The target is the immunity protein from Xenorhabdus, shown here as a sequence that may be one domain of it: MSYIKKMIENESIEDTLMYLSLKKSYQTIDLLYVQYRFEAIAEGILLNTYMKLFQERKLIQNGKKVIKGPNWEEPDFIKINKYNID
The binder is a nanobody, and this is the starting design: DVQLVESGGGLVNPGGSLRLSCAASGRTSGIFAMGWFRQAPGKEREFVVAIFIGDGTLDAVSLEGRFTISRDNAKNTVYLQINSLRPEDTAVYYCASAPFPKGLDFDDPSNYDYWGQGTLVTVSS

Predicted starting complex, target first:
């Protein structure tokens, strides 16, 4: 999906995870980063950022779903509709 | 390189309550999820409840909310509060941990890398 590739390549890992984790499993996101931005996998940057978002209550595991936590903040690329996501 | 030790099992009367503890040690800073499973004699290991980093939970629907998980991060300890105990709750209760999100199904024991030795809960009939 072309906008996902551009998002992964161009946006912060934190903002990308706040959007994609509501829609995709971590395993799927990890595979996308392996494909489009491998340096985020190296040194554990993607996983560490993911864990931090849960620690900071920006994401919450609710049952089998990841949902917005009380500290979730809408990424700027969503606010301005940078990728025309509908 | 995570060690888990359960405690708090014992004999209880039907309708009673019990609190189990699971103390984690070793490389605990990387734990994504902690779960409770149980195994009754002659049965398969069954999911009870899990708690995630950030304190989200997953409960087994069939257990009707009688099982409540909580965590004390300062002690690296997870608790299982069991209320309204029934004879069918008799089982060895196991604590398990997952160091990162392997999949969507945290009710599946294969997603947990580290396991305690278990603590026996017996509910008199």
């Amino acid at each position: 999906m072309s906008y996902i590739k551009k998002m992964i390549e161009n946006e912060s890992i934190e903002d990308t995870l706040m959007y994609l984790s509501l829609k995709k499993s971590y395993q799927t996101i990890d595979l996308l980063y392996v494909q489009y931005r491998f340096e985020a996998i190296a040194e554990g940057i993607l996983l560490n950022t993911y864990m931090k978002l849960f620690q900071e209550r920006k994401l919450i595991q609710n049952g089998k779903k990841v949902i917005k936590g009380p500290n979730w903040e809408e990424p700027d690329f969503i606010k301005i509709n940078k990728y025309n996501i509908d | 390189d995570v060690q888990l030790v359960e405690s708090g099992g014992g004999l209880v009367n039907p309708g009673g309550s019990l609190r189990l503890s699971c103390a984690a040690s070793g490389r605990t800073s990387g734990i994504f999820a902690m779960g409770w499973f149980r195994q009754a004699p002659g049965k398969e290991r069954e999911f009870v409840v899990a708690i995630f980093i950030g304190d989200g939970t997953l409960d087994a629907v069939s257990l009707e909310g009688r099982f409540t998980i909580s965590r004390d991060n300062a002690k690296n300890t997870v608790y299982l509060q069991i209320n309204s105990l029934r004879p069918e709750d008799t089982a060895v209760y196991y604590c398990a941990s997952a160091p990162f999100p392997k999949g969507l199904d945290f009710d599946d024991p294969s997603n947990y890398d580290y396991w305690g030795q278990g603590t026996l809960v017996t509910v008199s009939s």

Residues are numbered straight along each chain as shown, not by an antibody scheme. Immunity proteins protect bacteria from toxins that they or their kin make.

Let's look at the site first. The target offers a helical, largely greasy face built from Tyr26, Leu47, Tyr50, Met51 and Phe54, with Gln27 and Gln55 beside it. Next to that lies a more polar edge: Arg57, then the strand residues Ile60, Gln61 and Asn62, then Gly63 and Lys64.

The nanobody meets this with its three variable loops. From the first, the binder's Phe32 lies on the target's Tyr50, Met51 and Phe54. From the second, Phe52 covers Gln61, Ile53 sits on Met51, Phe54 and Gln55, Leu58 rests on Gly63 and Lys64, and the backbones of Gly54 and Thr57 hydrogen-bond to the polar edge. From the third, Phe100 meets Leu47, Pro101 meets Tyr26 and Tyr50, and Asp105 and Asp107 form salt bridges with Lys64.

Everything here, structures and outcomes alike, is computed by a structural model: plausible, but not tested at the bench. In each round, replacements go into the best design so far, the parent sequence. Pause after each description and guess.

## Round 1: position 55

The first replacement is serine in place of the binder's Asp55. This second-loop residue only grazes the target's Arg57.

When serine is modeled here, the complex with the target is strongly destabilized, so aspartate stays. The variant no longer settles into a pose the model trusts. Serine is neutral, so one likely factor is the loss of a negative charge near a positive arginine, though so light a contact hardly explains so large a drop.

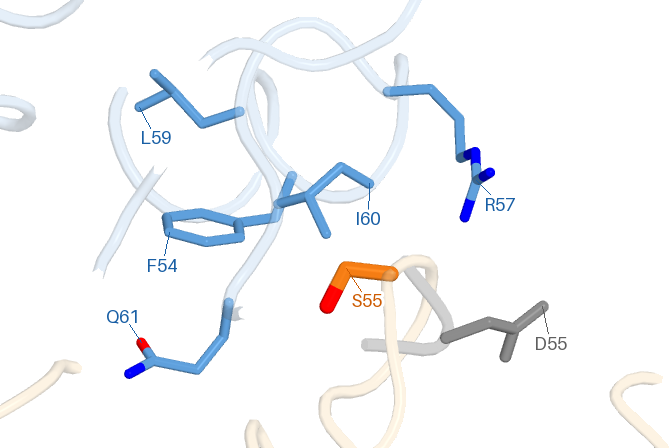
Serine in place of the binder's Asp55, laid onto the parent pose, with the old side chain gray, the new one orange, and the target's Phe54, Arg57, Leu59, Ile60 and Gln61 blue. The close-ups each come from a single predicted structure, whose polar contacts are dashed; only those that persist from model to model count as bonds in the text.

## Round 2: position 57

Now asparagine replaces the binder's Thr57, further along the second loop. Thr57 pairs backbone to backbone with the target's Gln61 and Gly63.

This replacement is expected to lower affinity for the target, and by a wide margin. The parent sequence is unchanged. The model cannot place the variant reliably. Since the bonds come from the backbone, which both residues have, the contacts don't tell us why the side chain matters so much.

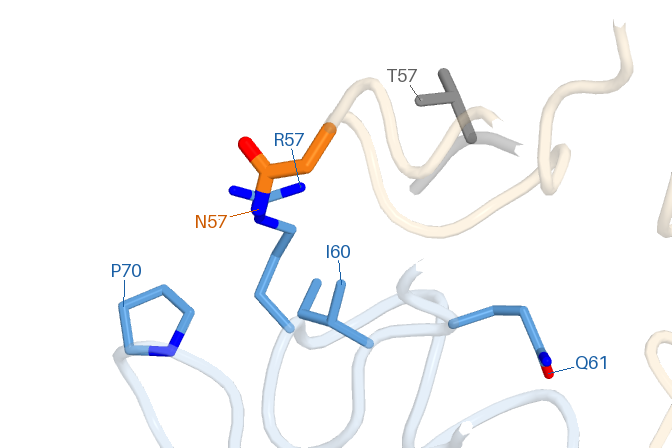
Asparagine in place of the binder's Thr57, laid onto the parent pose, near the target's Arg57, Ile60, Gln61 and Pro70.

## Round 3: position 52

Here tyrosine takes the place of the binder's Phe52, whose ring lies against the target's Gln61. The two side chains differ by a single hydroxyl.

Set against the parent sequence, the tyrosine variant is predicted to be a much weaker binder, and phenylalanine is kept. No dependable arrangement emerges for the new side chain. The added hydroxyl brings size and polarity, and perhaps this spot has room for neither.

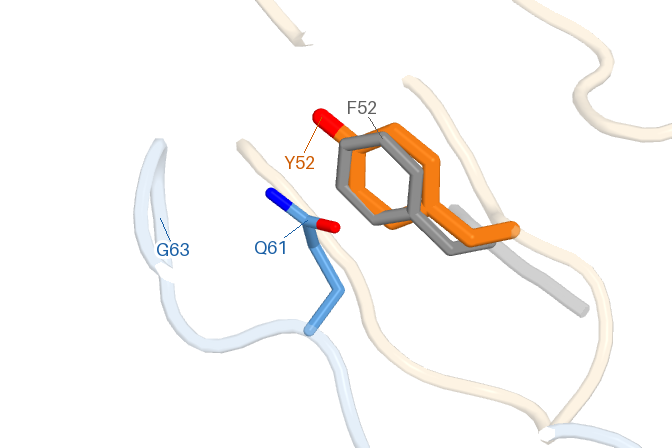
Tyrosine in place of the binder's Phe52, beside the target's Gln61 and Gly63.

## Round 4: positions 54 and 101

Two replacements arrive together, both histidine: one for the binder's Gly54, one for its Pro101. Gly54 gives a backbone hydrogen bond to the target's Arg57, while Pro101 nestles against Tyr26 and Tyr50.

The model's verdict on the pair is detrimental, and heavily so; neither is carried forward. Both contacts lose their clear definition. Histidine is far bulkier than glycine, so crowding in the second loop is a fair suspicion, but the pair can't show which change does the harm.

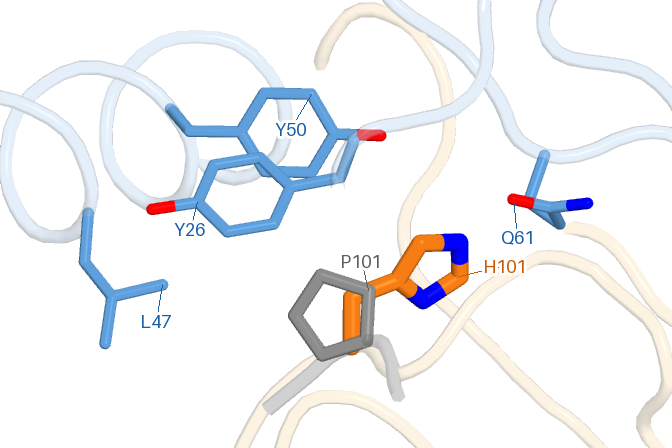
Histidine in place of the binder's Pro101, laid onto the parent pose, near the target's Tyr26, Leu47, Tyr50 and Gln61.

## Round 5: position 105

Glutamate replaces the binder's Asp105, a third-loop residue in a salt bridge with the target's Lys64. The charge is the same, on a slightly longer side chain.

The glutamate variant is predicted to engage the target about as strongly as the parent sequence does. With no gain to bank, aspartate remains. The salt bridge to Lys64 persists, which suggests that the negative charge counts for more than the exact length.

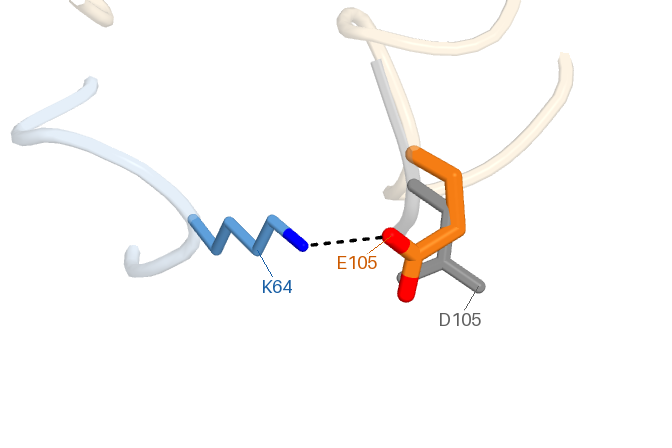
Glutamate in place of the binder's Asp105, facing the target's Lys64.

## Round 6: position 107

The binder's other acidic partner for the target's Lys64 is Asp107. This round puts histidine there.

When histidine is modeled at this position, the complex is destabilized, a plain loss rather than a collapse. Aspartate stays. The new side chain has no well-defined place against the target. Histidine cannot supply the negative charge that Lys64 attracts, and that is the likely reason.

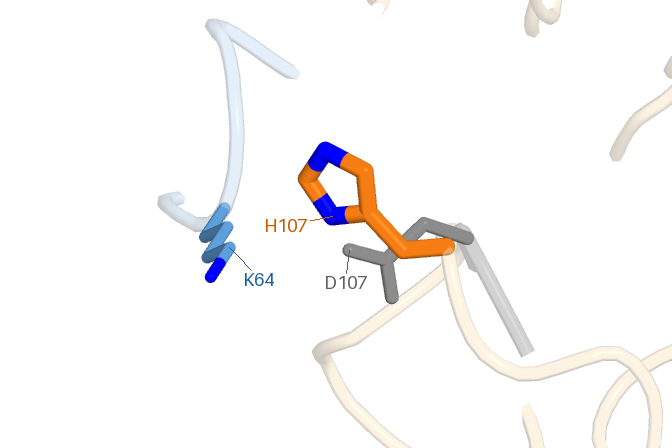
Histidine in place of the binder's Asp107, near the target's Lys64.

## Round 7: positions 53 and 100

Another pair: leucine for the binder's Ile53, and aspartate for its Phe100. Ile53 sits on the target's Met51, Phe54 and Gln55; Phe100 lies against Leu47.

Together these replacements are expected to raise affinity for the target, and both enter the parent sequence. Leu53 keeps all three of its predecessor's contacts, Asp100 still touches Leu47, and the binder's Pro101 now reaches Leu47 too. Leucine is as greasy as isoleucine, which fits its unchanged contacts, but the gain belongs to the pair and can't be divided.

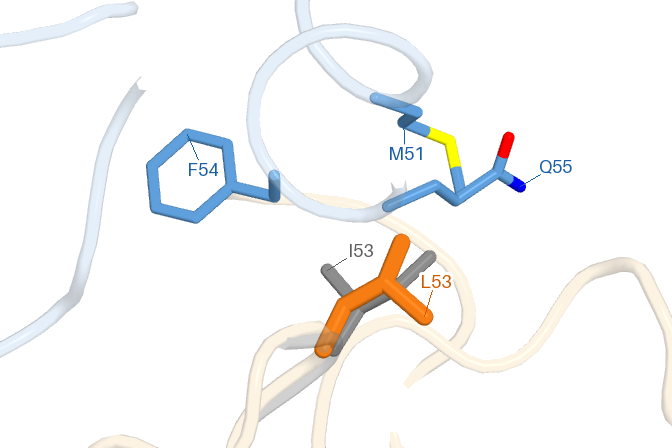
Leucine in place of the binder's Ile53, against the target's Met51, Phe54 and Gln55.

## Round 8: positions 101 and 102

Tyrosine replaces the binder's Pro101, and alanine replaces its Lys102. Pro101 now touches the target's Tyr26, Leu47 and Tyr50, while Lys102 only brushes Gln27.

Set against the parent sequence, the double variant is predicted to be a far weaker binder, and both residues revert. The model loses its grip on where this stretch of loop belongs. Tyrosine is much larger than proline and may not fit among those three side chains, though the alanine could contribute.

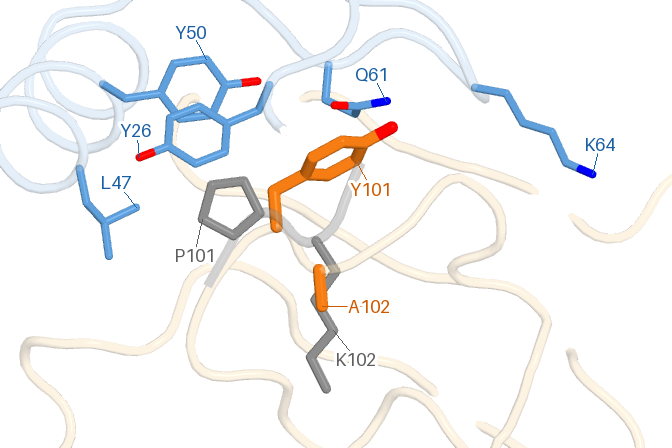
Tyrosine in place of the binder's Pro101 and alanine in place of its Lys102, near the target's Tyr26, Leu47, Tyr50, Gln61 and Lys64.

## Round 9: positions 53 and 54

Glutamate goes in for the binder's Leu53, and tryptophan for its neighbor Gly54. Leu53 rests on the target's Met51, Phe54 and Gln55; Gly54 holds Arg57 through its backbone.

The predicted verdict is strongly detrimental, and the parent sequence stands. Neither new side chain finds a trustworthy position. A charged glutamate is a poor match for greasy Met51 and Phe54, although the bulky tryptophan beside it may share the blame.

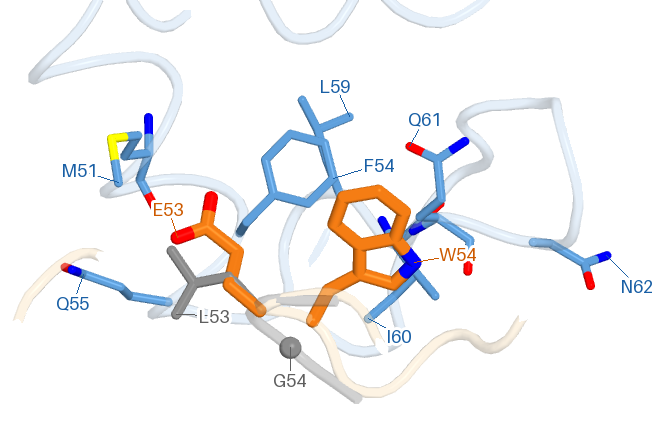
Glutamate in place of the binder's Leu53 and tryptophan in place of its Gly54, laid onto the parent pose, near the target's Met51, Phe54, Gln55, Leu59, Ile60, Gln61 and Asn62.

## Round 10: positions 52 and 101

Glutamine replaces the binder's Phe52, which covers the target's Gln61. Leucine replaces Pro101, which touches Tyr26, Leu47 and Tyr50.

This double variant is predicted to engage the target much less strongly than the parent sequence does, so neither change is kept. Both contacts become uncertain. Leucine is greasy, as proline is, so greasiness alone may not be enough at 101; still, the loss of the aromatic ring at 52 clouds that reading.

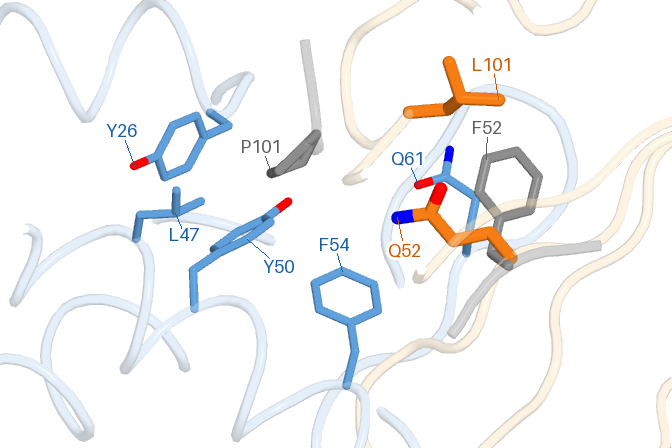
Glutamine in place of the binder's Phe52 and leucine in place of its Pro101, laid onto the parent pose, near the target's Tyr26, Leu47, Tyr50, Phe54 and Gln61.

## Round 11: position 99

A single replacement: methionine for the binder's Pro99, at the near end of the third-loop contacts. Pro99 comes only marginally close to the target's Met51.

When methionine is modeled here, the complex is stabilized, and Met99 joins the parent sequence. Yet the new side chain makes no lasting contact with the target. Whatever helps is not visible in the contacts; an effect within the binder's own loop is possible, but that is a guess.

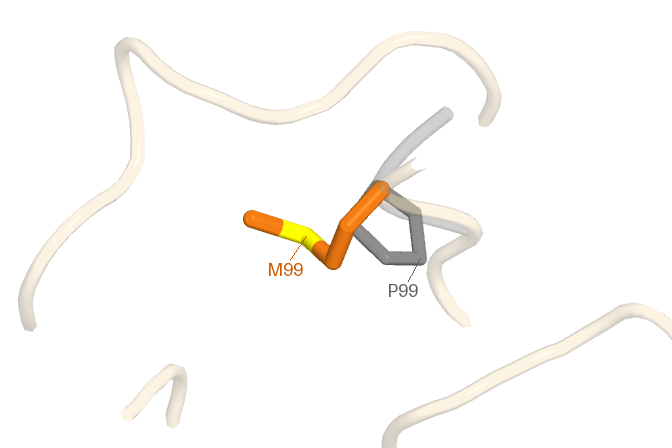
Methionine in place of the binder's Pro99, with no target residue close enough to be drawn.

## Round 12: positions 52 and 54

Leucine replaces the binder's Phe52, and tyrosine replaces its Gly54. As before, Phe52 lies on the target's Gln61, and Gly54 bonds to Arg57 through its backbone.

The pair is expected to lower affinity for the target severely, and both residues stay as they were. The model offers no firm placement for either. Leucine keeps the greasy character of phenylalanine but not its flat ring, and tyrosine adds bulk where glycine has none; either could matter.

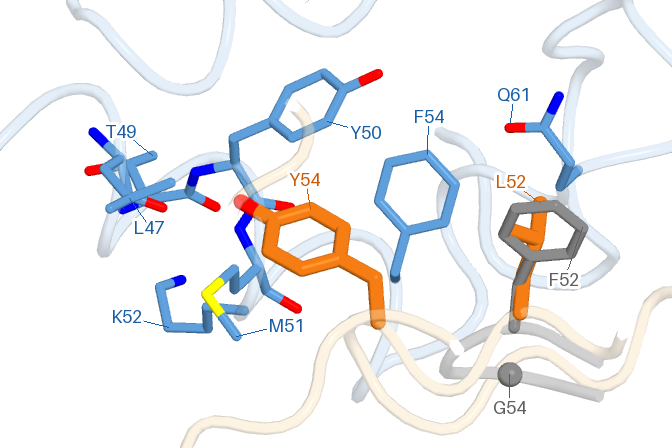
Leucine in place of the binder's Phe52 and tyrosine in place of its Gly54, laid onto the parent pose, near the target's Leu47, Thr49, Tyr50, Met51, Lys52, Phe54 and Gln61.

## Round 13: positions 30 and 52

Aspartate replaces the binder's Gly30, a first-loop residue at the fringe of the target's Met51. Isoleucine replaces Phe52, on Gln61.

Set against the parent sequence, this variant is predicted to be a much weaker binder, and neither replacement survives. The interface around both positions is no longer well resolved. Isoleucine, like leucine, lacks an aromatic ring, which may be what position 52 misses, but a new charge near Met51 could also hurt.

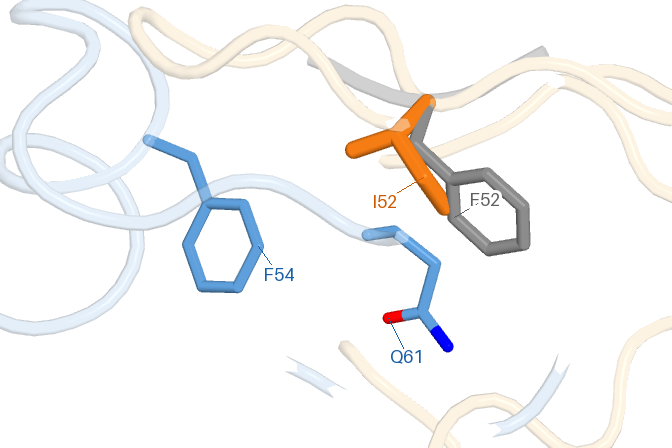
Isoleucine in place of the binder's Phe52, laid onto the parent pose, near the target's Phe54 and Gln61.

## Round 14: positions 53 and 57

Tyrosine replaces the binder's Leu53, which sits on the target's Met51, Phe54 and Gln55. Asparagine returns at Thr57, whose backbone is paired with Gly63 in the current parent.

The predicted verdict is again detrimental by a large margin, and the parent sequence holds. Neither residue settles convincingly. Asparagine at 57 already fares badly alone, so this round says little about tyrosine at 53.

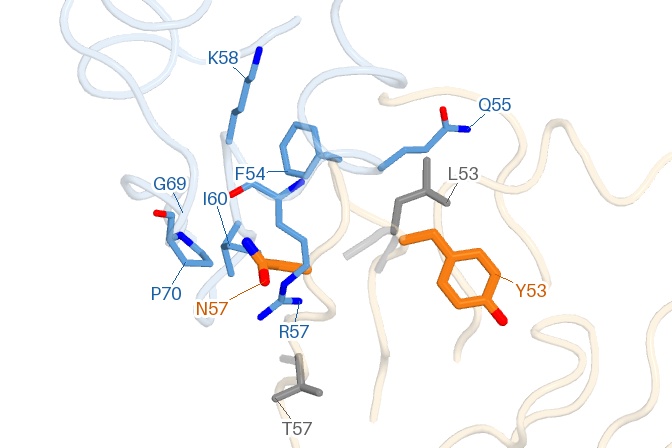
Tyrosine in place of the binder's Leu53 and asparagine in place of its Thr57, laid onto the parent pose, near the target's Phe54, Gln55, Arg57, Lys58, Ile60, Gly69 and Pro70.

## Round 15: positions 32 and 56

Tyrosine replaces the binder's Phe32, whose ring lies on the target's Tyr50 and Phe54. Glutamine replaces Gly56, which skims Ile60 and Gln61.

The double variant is predicted to engage the target far less strongly than the parent sequence does, and both changes are dropped. The contacts blur at both sites. Glutamine puts a sizable side chain where glycine has none, a plausible source of crowding, but the hydroxyl at 32 can't be ruled out.

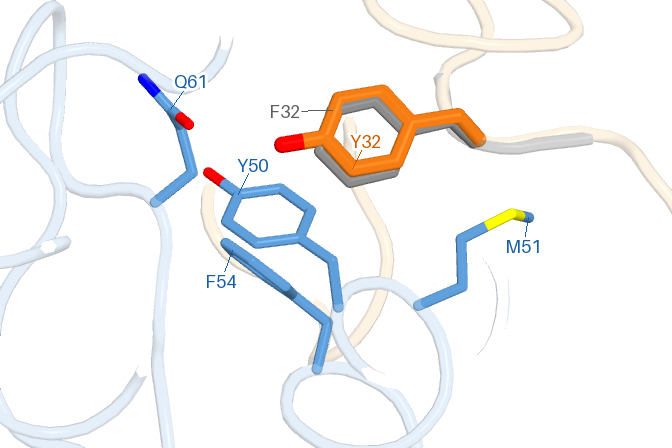
Tyrosine in place of the binder's Phe32, laid onto the parent pose, near the target's Tyr50, Met51, Phe54 and Gln61.

## Round 16: positions 58 and 107

Isoleucine replaces the binder's Leu58, which rests on the target's Gly63. Proline replaces Asp107, in its salt bridge with Lys64.

When both are modeled, the complex is severely destabilized, and leucine and aspartate remain. No credible pose replaces the old one. Proline, like the earlier histidine, cannot offer Lys64 a negative charge, which likely accounts for part of the loss; the share due to isoleucine is unknown.

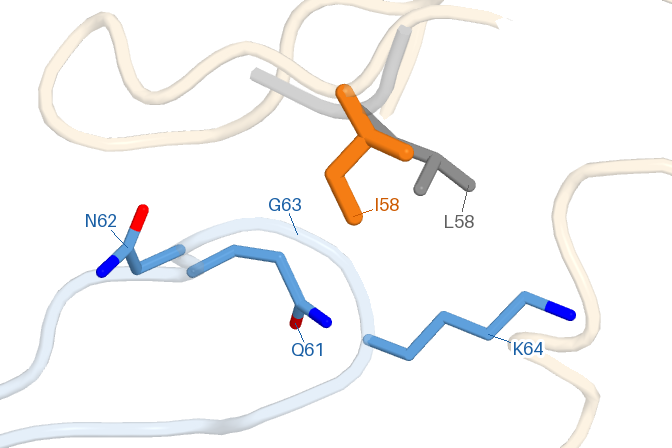
Isoleucine in place of the binder's Leu58, laid onto the parent pose, near the target's Gln61, Asn62, Gly63 and Lys64.

## Round 17: positions 58 and 104

Glutamine now replaces the binder's Leu58, on the target's Gly63. Glycine replaces Leu104, a third-loop residue loosely near Ser25 and Gln27.

The pair is expected to raise affinity for the target, and both replacements enter the parent sequence. Gln58 still rests on Gly63, while Gly104 now lies loosely near Gln61 and Lys64. A polar glutamine may suit this polar edge better than leucine does, but the benefit can't be split between the two.

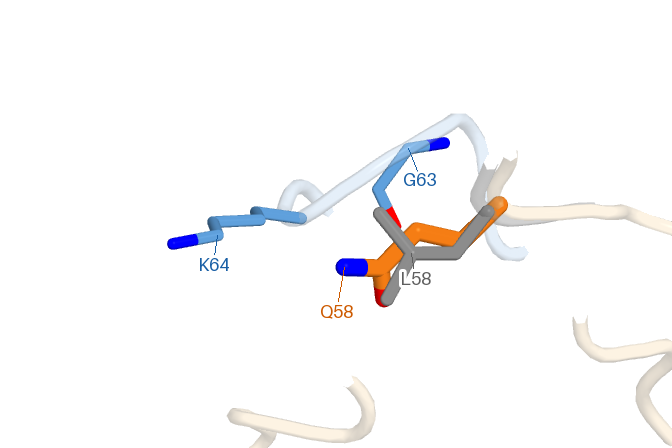
Glutamine in place of the binder's Leu58, near the target's Gly63 and Lys64.

## Round 18: positions 32 and 100

Tryptophan replaces the binder's Phe32, on the target's Tyr50 and Phe54. Phenylalanine returns in place of Asp100, which touches Leu47.

Set against the parent sequence, this variant is predicted to be a roughly equivalent binder, so Phe32 and Asp100 stay. Both new residues keep the old contacts, the binder's Pro101 adds Met51, and its Asp105 now also lies against Lys64. Tryptophan is a greasy aromatic too, which may be why position 32 accepts it, although a gain at one site could mask a loss at the other.

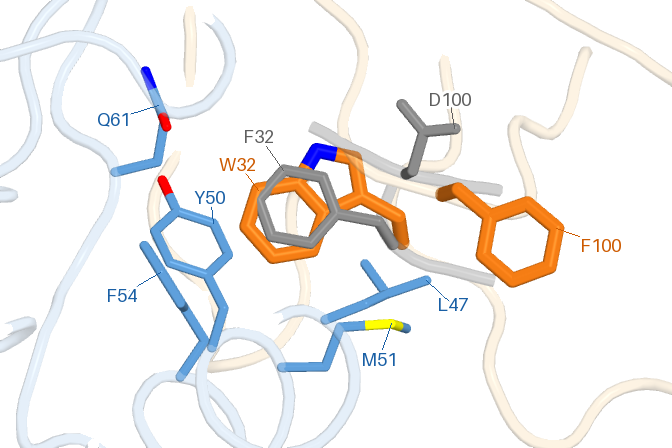
Tryptophan in place of the binder's Phe32 and phenylalanine in place of its Asp100, near the target's Leu47, Tyr50, Met51, Phe54 and Gln61.

## Where the design ends up

The best design overall is the parent sequence left standing, with Leu53, Gln58, Met99, Asp100 and Gly104 replacing the original residues: DVQLVESGGGLVNPGGSLRLSCAASGRTSGIFAMGWFRQAPGKEREFVVAIFLGDGTQDAVSLEGRFTISRDNAKNTVYLQINSLRPEDTAVYYCASAMDPKGGDFDDPSNYDYWGQGTLVTVSS

It is predicted to bind far better than the starting design, and the model is confident of its interface.

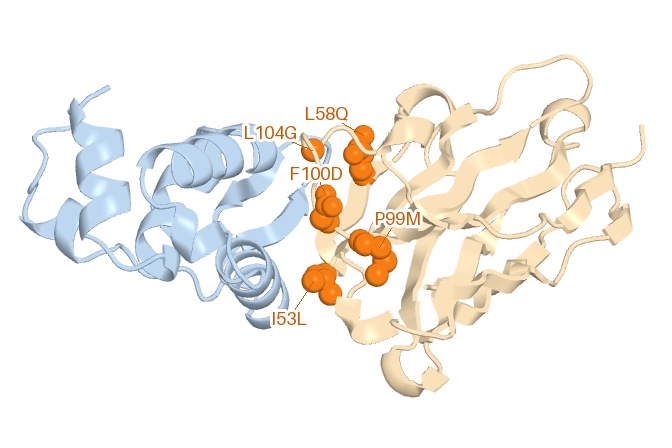
The whole final complex, with the target pale blue, the binder pale orange, and the side chains that differ from the start as orange spheres.

## What this target wants from a binder

The predictions favor a greasy patch flanked by negative charge. Against the target's Tyr50 and Phe54, position 32 of the binder wants a large aromatic: phenylalanine serves, and tryptophan seems tolerated. Position 53 wants a greasy, aliphatic side chain over Met51 and Phe54, and glutamate there looks unwise. Position 52 is stricter: tyrosine fails alone, and glutamine, leucine and isoleucine fail in company, so keep phenylalanine.

Pro101, set among Tyr26, Leu47 and Tyr50, is best left alone, since histidine, tyrosine and leucine all appear only in losing pairs. The same caution covers Gly54, where every replacement tried is bulky and every one loses alongside a partner. Keep Thr57 and Asp55 as well, since single replacements there cost a great deal.

For Lys64, supply negative charge. Position 105 accepts aspartate or glutamate, while position 107 favors aspartate and suffers without it. At Gly63, glutamine at position 58 looks promising, though its gain is shared with Gly104. Position 100 remains open, as aspartate and phenylalanine both appear in good designs. And Met99 is a reminder that a helpful replacement need not touch the target at all.